Mutating a nanobody against cytochrome c

The target is cytochrome c from Campylobacterota: MKKVFNITISTLLGLTLITTTLSADVTKGKKIYNQKLKAKCGISGKNFAIKHSQDEWEEIYDSGKLNDEIKKICHGSSIDEKSLPHIYDFAYENANDS

The starting nanobody, numbered sequentially along its chain, is: QVQLVESGGGLVQAGGSLRLSCAASGITFSDYNMAWYRQDPGKQRALVARIFTDGSTYYDDSVKGRFTISRDNAKNTVHLQMNSLKPEDTAVYYCNAIDADTGVDYWGQGTQVTVSS

The two are predicted to dock like this:
């Protein structure tokens, strides 16, 4: 589940609309990758994500095989189950066909 | 042809030291994140230490304070200084190189480290 937050800050009499689009899951997934996986994998999050297409990442995640794929890409490294949805969102949004 | 050639393995008594070396050819060495992995029989390779292109390092908790990874970009070498060796450090050690920009990686053939009680 992904949410896009539009944070609107308005001023009177000449409304200035400042919108920020925040994909919390993608941003959190990138942070988690950098903190927990990047050193163990030895590649950037971009190079991790481009290993598969969006359809391939979705199939891997939906079949419950994401940690197995992380172990494959990252030479035996894995991540806690709580982090998997966020890594999935990050990989999906940055896949080789996105 | 990319080659990574490990050396410096062997038999050592517990508490002793070894220095592993890995000589790289066929790559622009300074563009690669370098690492040492170990492999136990029947298991996947496990990361021991990594040194990035900027010189920053990562160590597995089991080796922190005992092992030191270093690189010499002028000589295209990466080293693992292994101090205070324990029998559980016995494994085949592999050199790994990952292009920091492309993610393409290469492996050496491994060197055996055996630590006797």
């Amino acid at each position: 589940m992904k949410k896009v937050f539009n944070i609107t800050i308005s001023t009177l009499l000449g409304l200035t609309l400042i919108t920020t689009t925040l994909s919390a899951d993608v941003t959190k997934g990138k942070k988690i990758y950098n903190q927990k996986l990047k050193a163990k994998c030895g590649i950037s999050g971009k190079n991790f994500a481009i290993k598969h297409s969006q359809d391939e990442w979705e199939e891997i995640y939906d079949s419950g095989k994401l940690n197995d794929e992380i172990k494959k890409i990252c030479h035996g490294s894995s991540i806690d189950e709580k982090s998997l949805p966020h890594i999935y969102d990050f990989a999906y949004e940055n896949a080789n066909d996105s | 042809q990319v080659q990574l050639v490990e050396s410096g393995g062997g038999l050592v008594q517990a508490g002793g030291s070894l220095r592993l070396s890995c000589a790289a050819s066929g790559i622009t060495f300074s563009d690669y994140n370098m690492a040492w992995y170990r492999q136990d029989p029947g298991k996947q390779r496990a990361l021991v230490a990594r040194i990035f292109t900027d010189g920053s390092t990562y160590y597995d908790d089991s080796v922190k304070g005992r092992f030191t990874i270093s690189r010499d970009n002028a000589k295209n070498t990466v080293h693992l200084q292994m101090n205070s060796l324990k029998p559980e450090d016995t494994a085949v050690y592999y050199c790994n190189a990952i292009d920091a920009d492309t993610g393409v990686d290469y492996w050496g053939q491994g060197t055996q480290v055996t630590v006797s009680s």

All structures and binding outcomes described here are computed predictions, not measurements.

1. With the starting nanobody as the template, what do F52W in CDR2 and V104E in CDR3 do? The variant underperforms in silico. The binder's Phe52 rests against the target's Ala39, while Val104 has no lasting contact, and the variant cannot be placed reliably. The larger indole may crowd the site, or the new charge may disturb CDR3, but the pairing hides which matters. The template stays.

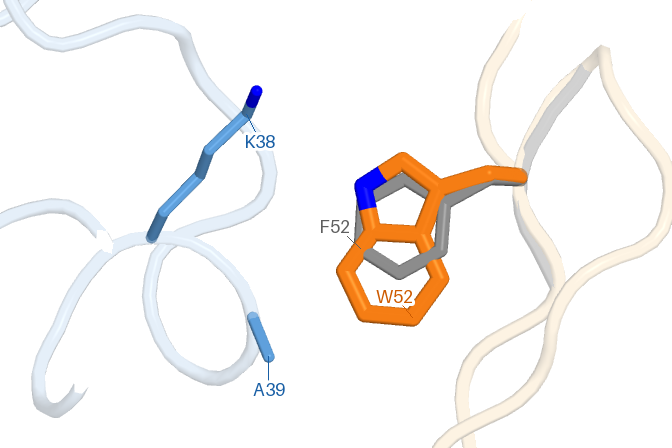
F52W is overlaid on the template's pose near the target's Lys38 and Ala39, with the old side chain gray, the new one orange and target residues blue. Each close-up shows one of several predicted models, with close polar atoms joined by dashes; only those that persist from model to model count as bonds in the text.

2. How do I98A and D101N, both in CDR3, fare? The modelled interface deteriorates, and both are dropped. The binder's Ile98 lies against the target's loop residues Gly42 and Ile43, and Asp101 hydrogen-bonds through its backbone to the target's Asn47. Asparagine could in principle keep that bond, whereas alanine removes nonpolar surface. This makes I98A the likelier suspect, though no dependable pose emerges to confirm it.

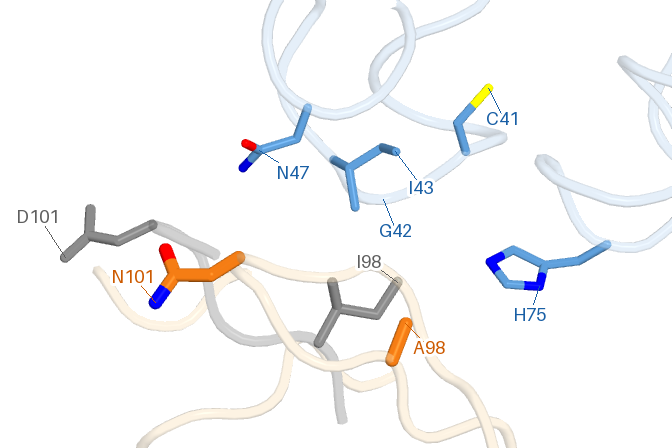
I98A and D101N are shown with the target's Cys41, Gly42, Ile43, Asn47 and His75.

3. What about I98L with T102I, also in CDR3? This pair underperforms the template in silico and is discarded. Leucine is as large as isoleucine but branches farther from the backbone, so it may fit the target's Gly42 and Ile43 differently. The binder's Thr102, which only grazes the target's Asn47, loses its hydroxyl. With the variant's placement uncertain, either change could be responsible.

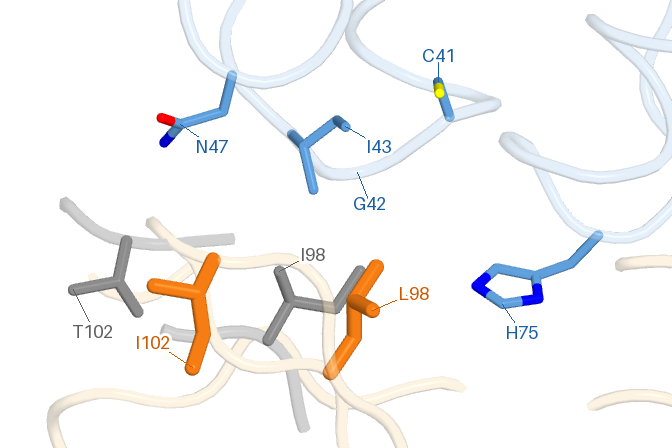
I98L and T102I appear beside the target's Cys41, Gly42, Ile43, Asn47 and His75.

4. What happens when the same positions take I98W and T102H? The modelled interface deteriorates sharply, so the template stands. Rings replace the compact side chains that met the target's Gly42, Ile43 and Asn47, and no trustworthy pose results. Tryptophan may be too bulky to lie against the target's loop, although histidine could contribute as well.

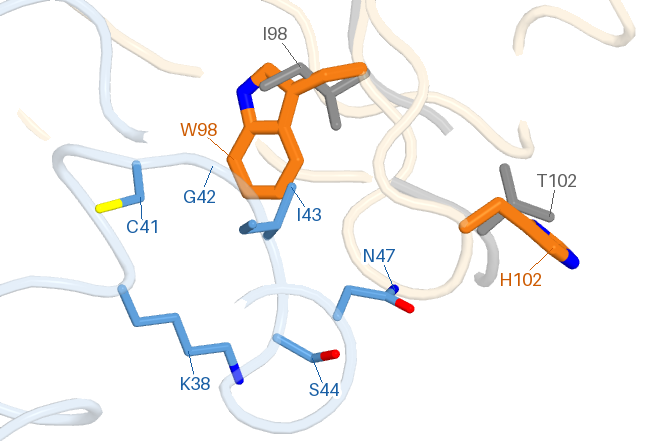
I98W and T102H are overlaid on the template's pose among the target's Lys38, Cys41, Gly42, Ile43, Ser44 and Asn47.

5. How does Y58S in CDR2 perform alongside T102S? In silico the variant underperforms, and neither mutation is kept. The binder's Tyr58 covers the target's helical Ala39 and Lys40, a surface that serine is probably too short to reach. Removing a methyl group from the marginal Thr102 looks milder, but the uncertain pose leaves this an inference.

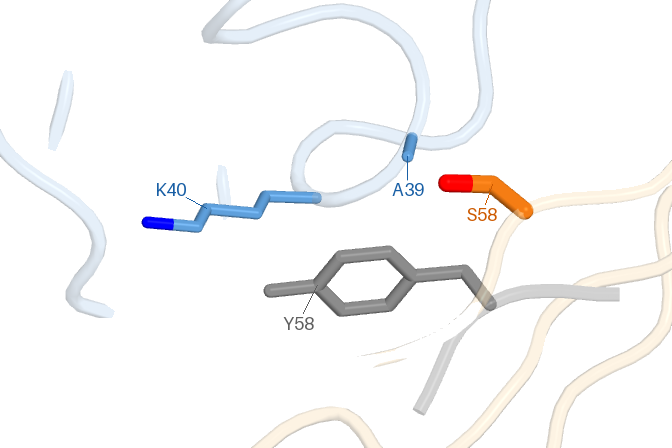
Y58S is shown with the target's Ala39 and Lys40.

6. What follows from I98N and D105L in CDR3? A large deterioration of the modelled interface follows, and the template is unchanged. Asparagine puts a polar amide where the binder's Ile98 met the target's Gly42 and Ile43, while leucine cannot make Asp105's hydrogen bond to the target's His75. The variant has no reliable placement, and this trial alone cannot divide the blame.

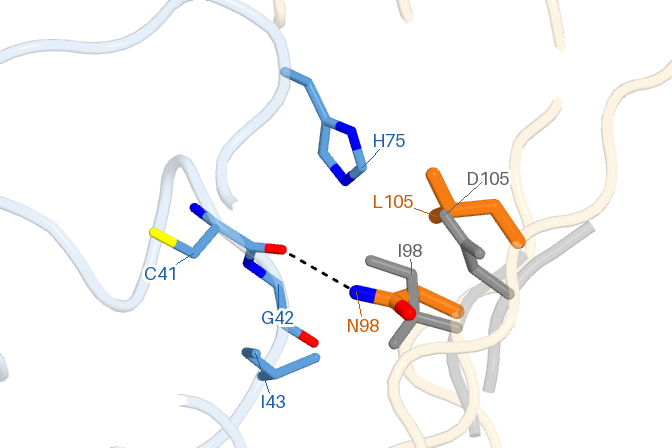
I98N and D105L appear with the target's Cys41, Gly42, Ile43 and His75.

7. Where do Y58H and D105S leave the design? It underperforms by a wide margin in silico, and both are rejected. Histidine offers the target's Ala39 and Lys40 a smaller, more polar ring than tyrosine, and serine may fall short of the target's His75. Disturbing both contacts together could explain why no convincing pose is found.

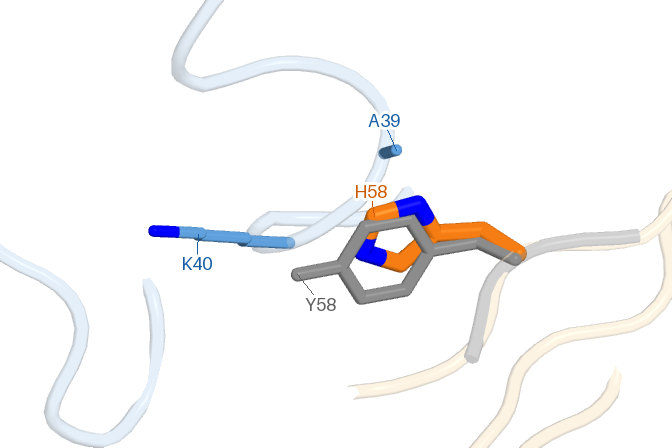
Y58H is drawn beside the target's Ala39 and Lys40.

8. What is the effect of N33H in CDR1 with D101Y? The modelled interface deteriorates greatly, leaving the template in place. The binder's Asn33 hydrogen-bonds to the backbone of the target's Gly42, and the backbone of Asp101 bonds to the target's Asn47. Such close approaches may leave little room for rings, though the variant's pose is too uncertain to show a clash.

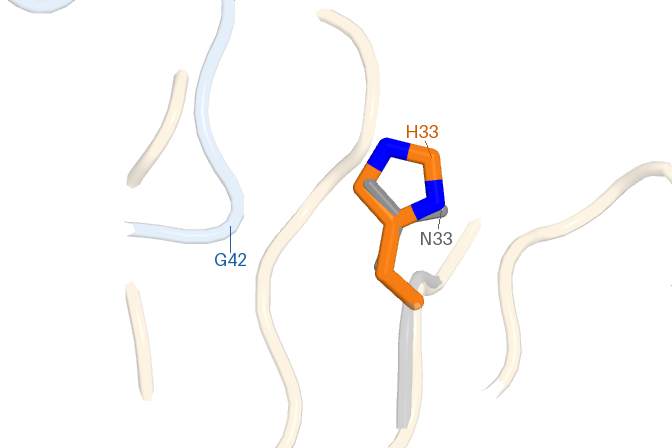
N33H is overlaid on the template's pose next to the target's Gly42.

9. How does N33S do together with R50L in CDR2? The pair heavily underperforms in silico and is set aside. The binder's Arg50 hydrogen-bonds to the backbone of the target's Ala39 and Lys40 and leans on Gly42, where Asn33 also bonds. Leucine's side chain cannot form hydrogen bonds and serine has less reach, so the lack of a dependable pose may reflect a weakened hold on that backbone.

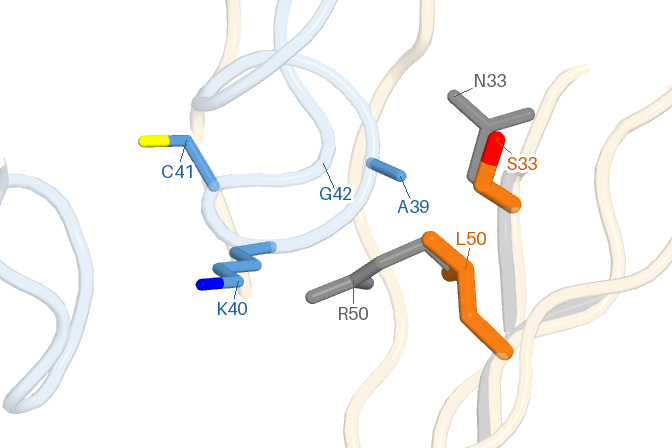
R50L and N33S are overlaid on the template's pose with the target's Ala39, Lys40, Cys41 and Gly42.

10. What if N33S is paired with D99L in CDR3? The modelled interface improves, and this variant becomes the template. Ser33 merely brushes the target's Gly42, giving up the hydrogen bond, while Leu99 lightly meets the target's Ile43, where Asp99 had no steady contact. The binder's Leu47 and Arg50 gain packing against the target's Ala39, as does Phe52 against Gly42. Meanwhile the binder's Tyr37, Tyr58 and Asp101 lose their packing or bonding with the target's His75, Lys40 and Asn47, respectively. These trades do not clearly explain the gain, though leucine may suit the nonpolar Ile43 better than a charge does. Since serine is tolerated here, R50L looks the likelier cause in trial 9.

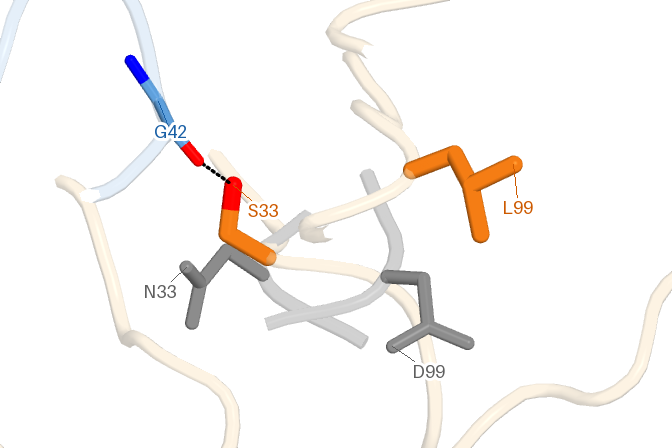
N33S and D99L are shown with the target's Gly42.

11. What comes of S56E in CDR2 and D101I? The variant far outperforms the template in silico and replaces it. The binder's Ser56 had no lasting contact, but the longer, negative Glu56 forms a salt bridge with the target's helical Lys38. Ile101 only skims the target's Asn47, as Asp101 did, and the backbone of the binder's Gly103 gains a hydrogen bond to the target's His75. The salt bridge is the most visible explanation, yet isoleucine may share the credit.

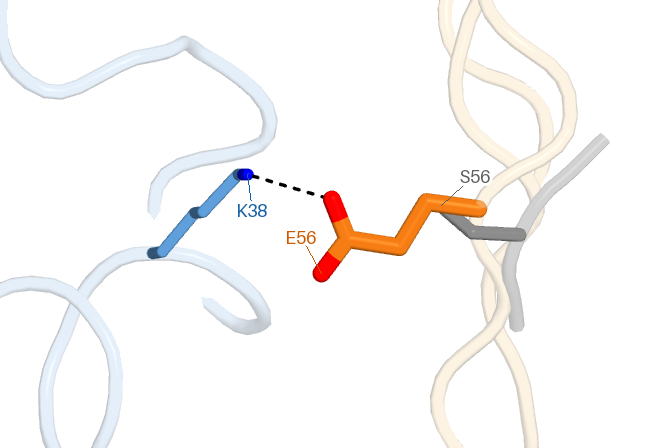
S56E appears with the target's Lys38.

12. How do S33N and D105L change things? The modelled interface improves, and both are carried forward. Asn33 regains its hydrogen bond to the backbone of the target's Gly42. Leu105 still lies against the target's His75, though without aspartate's hydrogen bond. The binder's Arg50 and Ile98 lose packing against the target's Ala39 and His75, respectively. Neither mutation is isolated, but nonpolar contact with His75 appears sufficient, which shifts suspicion in trial 6 toward I98N.

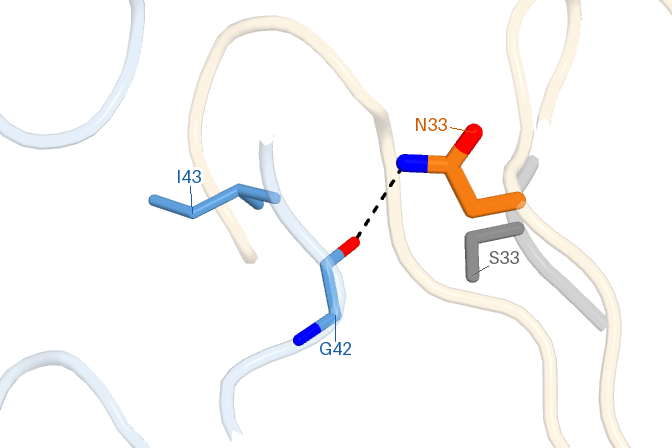
S33N is drawn with the target's Gly42 and Ile43.

13. What do R50I and the CDR3 mutation A100G produce? They produce a variant that underperforms in silico, so the template holds. Ile50 contacts the target's Ala39 and Gly42 but lacks arginine's hydrogen bond to the Ala39 backbone. Gly100 keeps alanine's backbone bond to the target's Asn47. The binder's Phe52 and Tyr58 pick up the target's Ile43 and Lys38, respectively, while the binder's Leu47 loses the target's Lys40. As with R50L, the missing polar group is a plausible cause, although glycine could also loosen CDR3.

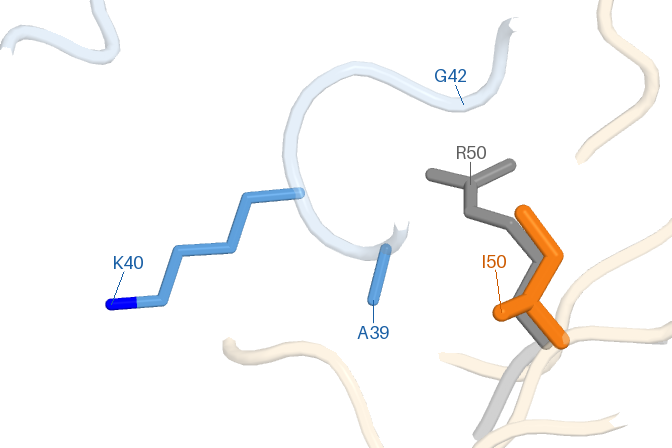
R50I is shown with the target's Ala39, Lys40 and Gly42.

14. How does E56K fare with G103N in CDR3? The modelled interface deteriorates, and neither is adopted. Lys56 hardly reaches the target's Lys38, and like charges replace the salt bridge. Asn103 keeps glycine's backbone bond to the target's His75, and adds packing against the target's Ile43 and hydrogen bonds to its Lys51 and the backbone of its Ile73. The charge reversal probably outweighs these additions, though asparagine might also strain a loop shaped around glycine.

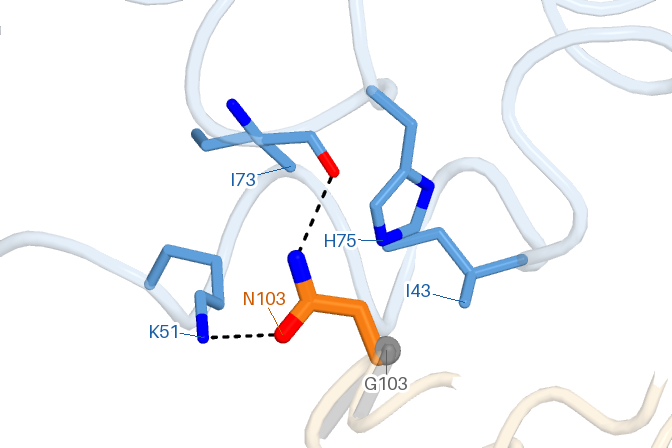
G103N appears among the target's Ile43, Lys51, Ile73 and His75.

15. What is the result of I101D and L105D? The variant underperforms severely in silico and is discarded. Contacts change little and do not explain so large a drop. Asp101 grazes the target's Asn47, as isoleucine did, and now Lys51 too, while Asp105 lies against the target's His75 without a hydrogen bond. Moving carboxylates out of water without good partners may be costly. The result supports the nonpolar pair without separating its members.

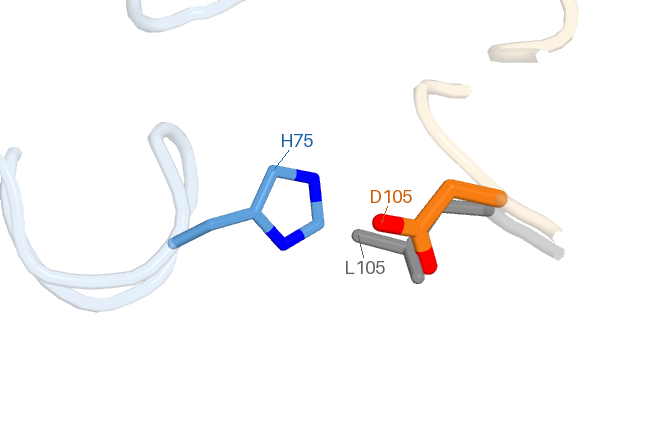
L105D is drawn beside the target's His75.

16. What happens with N33F and I101F? The modelled interface deteriorates drastically, and the template is retained. Phenylalanine cannot make Asn33's hydrogen bond to the target's Gly42, and it is bulkier than the isoleucine beside the target's Asn47. No reliable pose emerges. As in trial 8, rings at both positions may crowd the site, but either could be at fault.

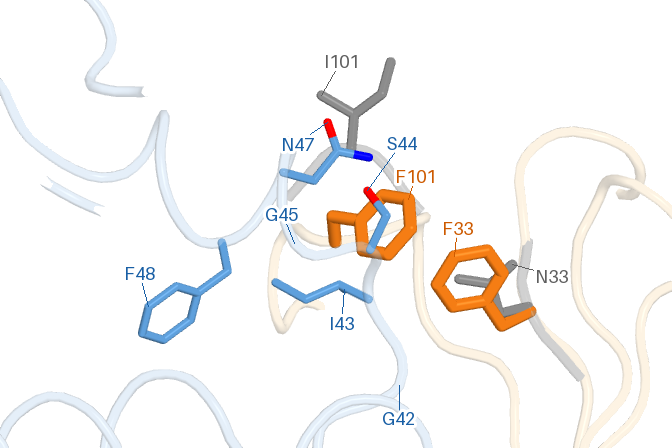
I101F and N33F are overlaid on the template's pose with the target's Gly42, Ile43, Ser44, Gly45, Asn47 and Phe48.

The best design is the template from trial 12, which far outperforms the starting nanobody in silico and has a confidently predicted interface. It carries S56E, D99L, D101I and D105L, with Asn33 restored: QVQLVESGGGLVQAGGSLRLSCAASGITFSDYNMAWYRQDPGKQRALVARIFTDGETYYDDSVKGRFTISRDNAKNTVHLQMNSLKPEDTAVYYCNAILAITGVLYWGQGTQVTVSS

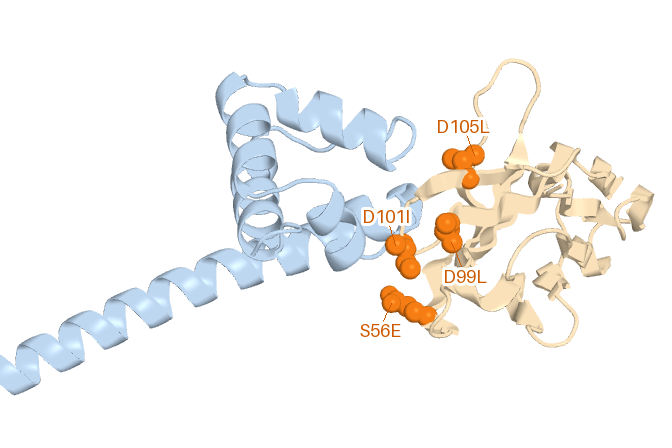
The final complex shows the target in pale blue and the binder in pale orange, with side chains that differ from the start as orange spheres.

What does this target want from a binder? Because mutations came in pairs, the preferences at single positions are inferred. Along the target's stretch from Lys38 to Gly42, the predictions favor an acidic binder residue at 56 to pair with Lys38, and hydrogen-bonding side chains, Arg50 and Asn33, for the backbone of Ala39 and Gly42. The binder's framework Leu47, aromatic Phe52 and Tyr58, and branched Ile98 supply the surrounding packing.

In CDR3, the backbone of the binder's Ala100, Thr102 and Gly103 hydrogen-bonds to the target's Asn47, Lys51 and His75, respectively. The predictions favor aliphatic side chains over the original aspartates at binder positions 99, 101 and 105, with Leu105 against the target's His75. They disfavor variants that put a positive charge at 56, make 50 nonpolar, place rings at 33 and 101, enlarge Phe52, shrink Tyr58 or replace Ile98.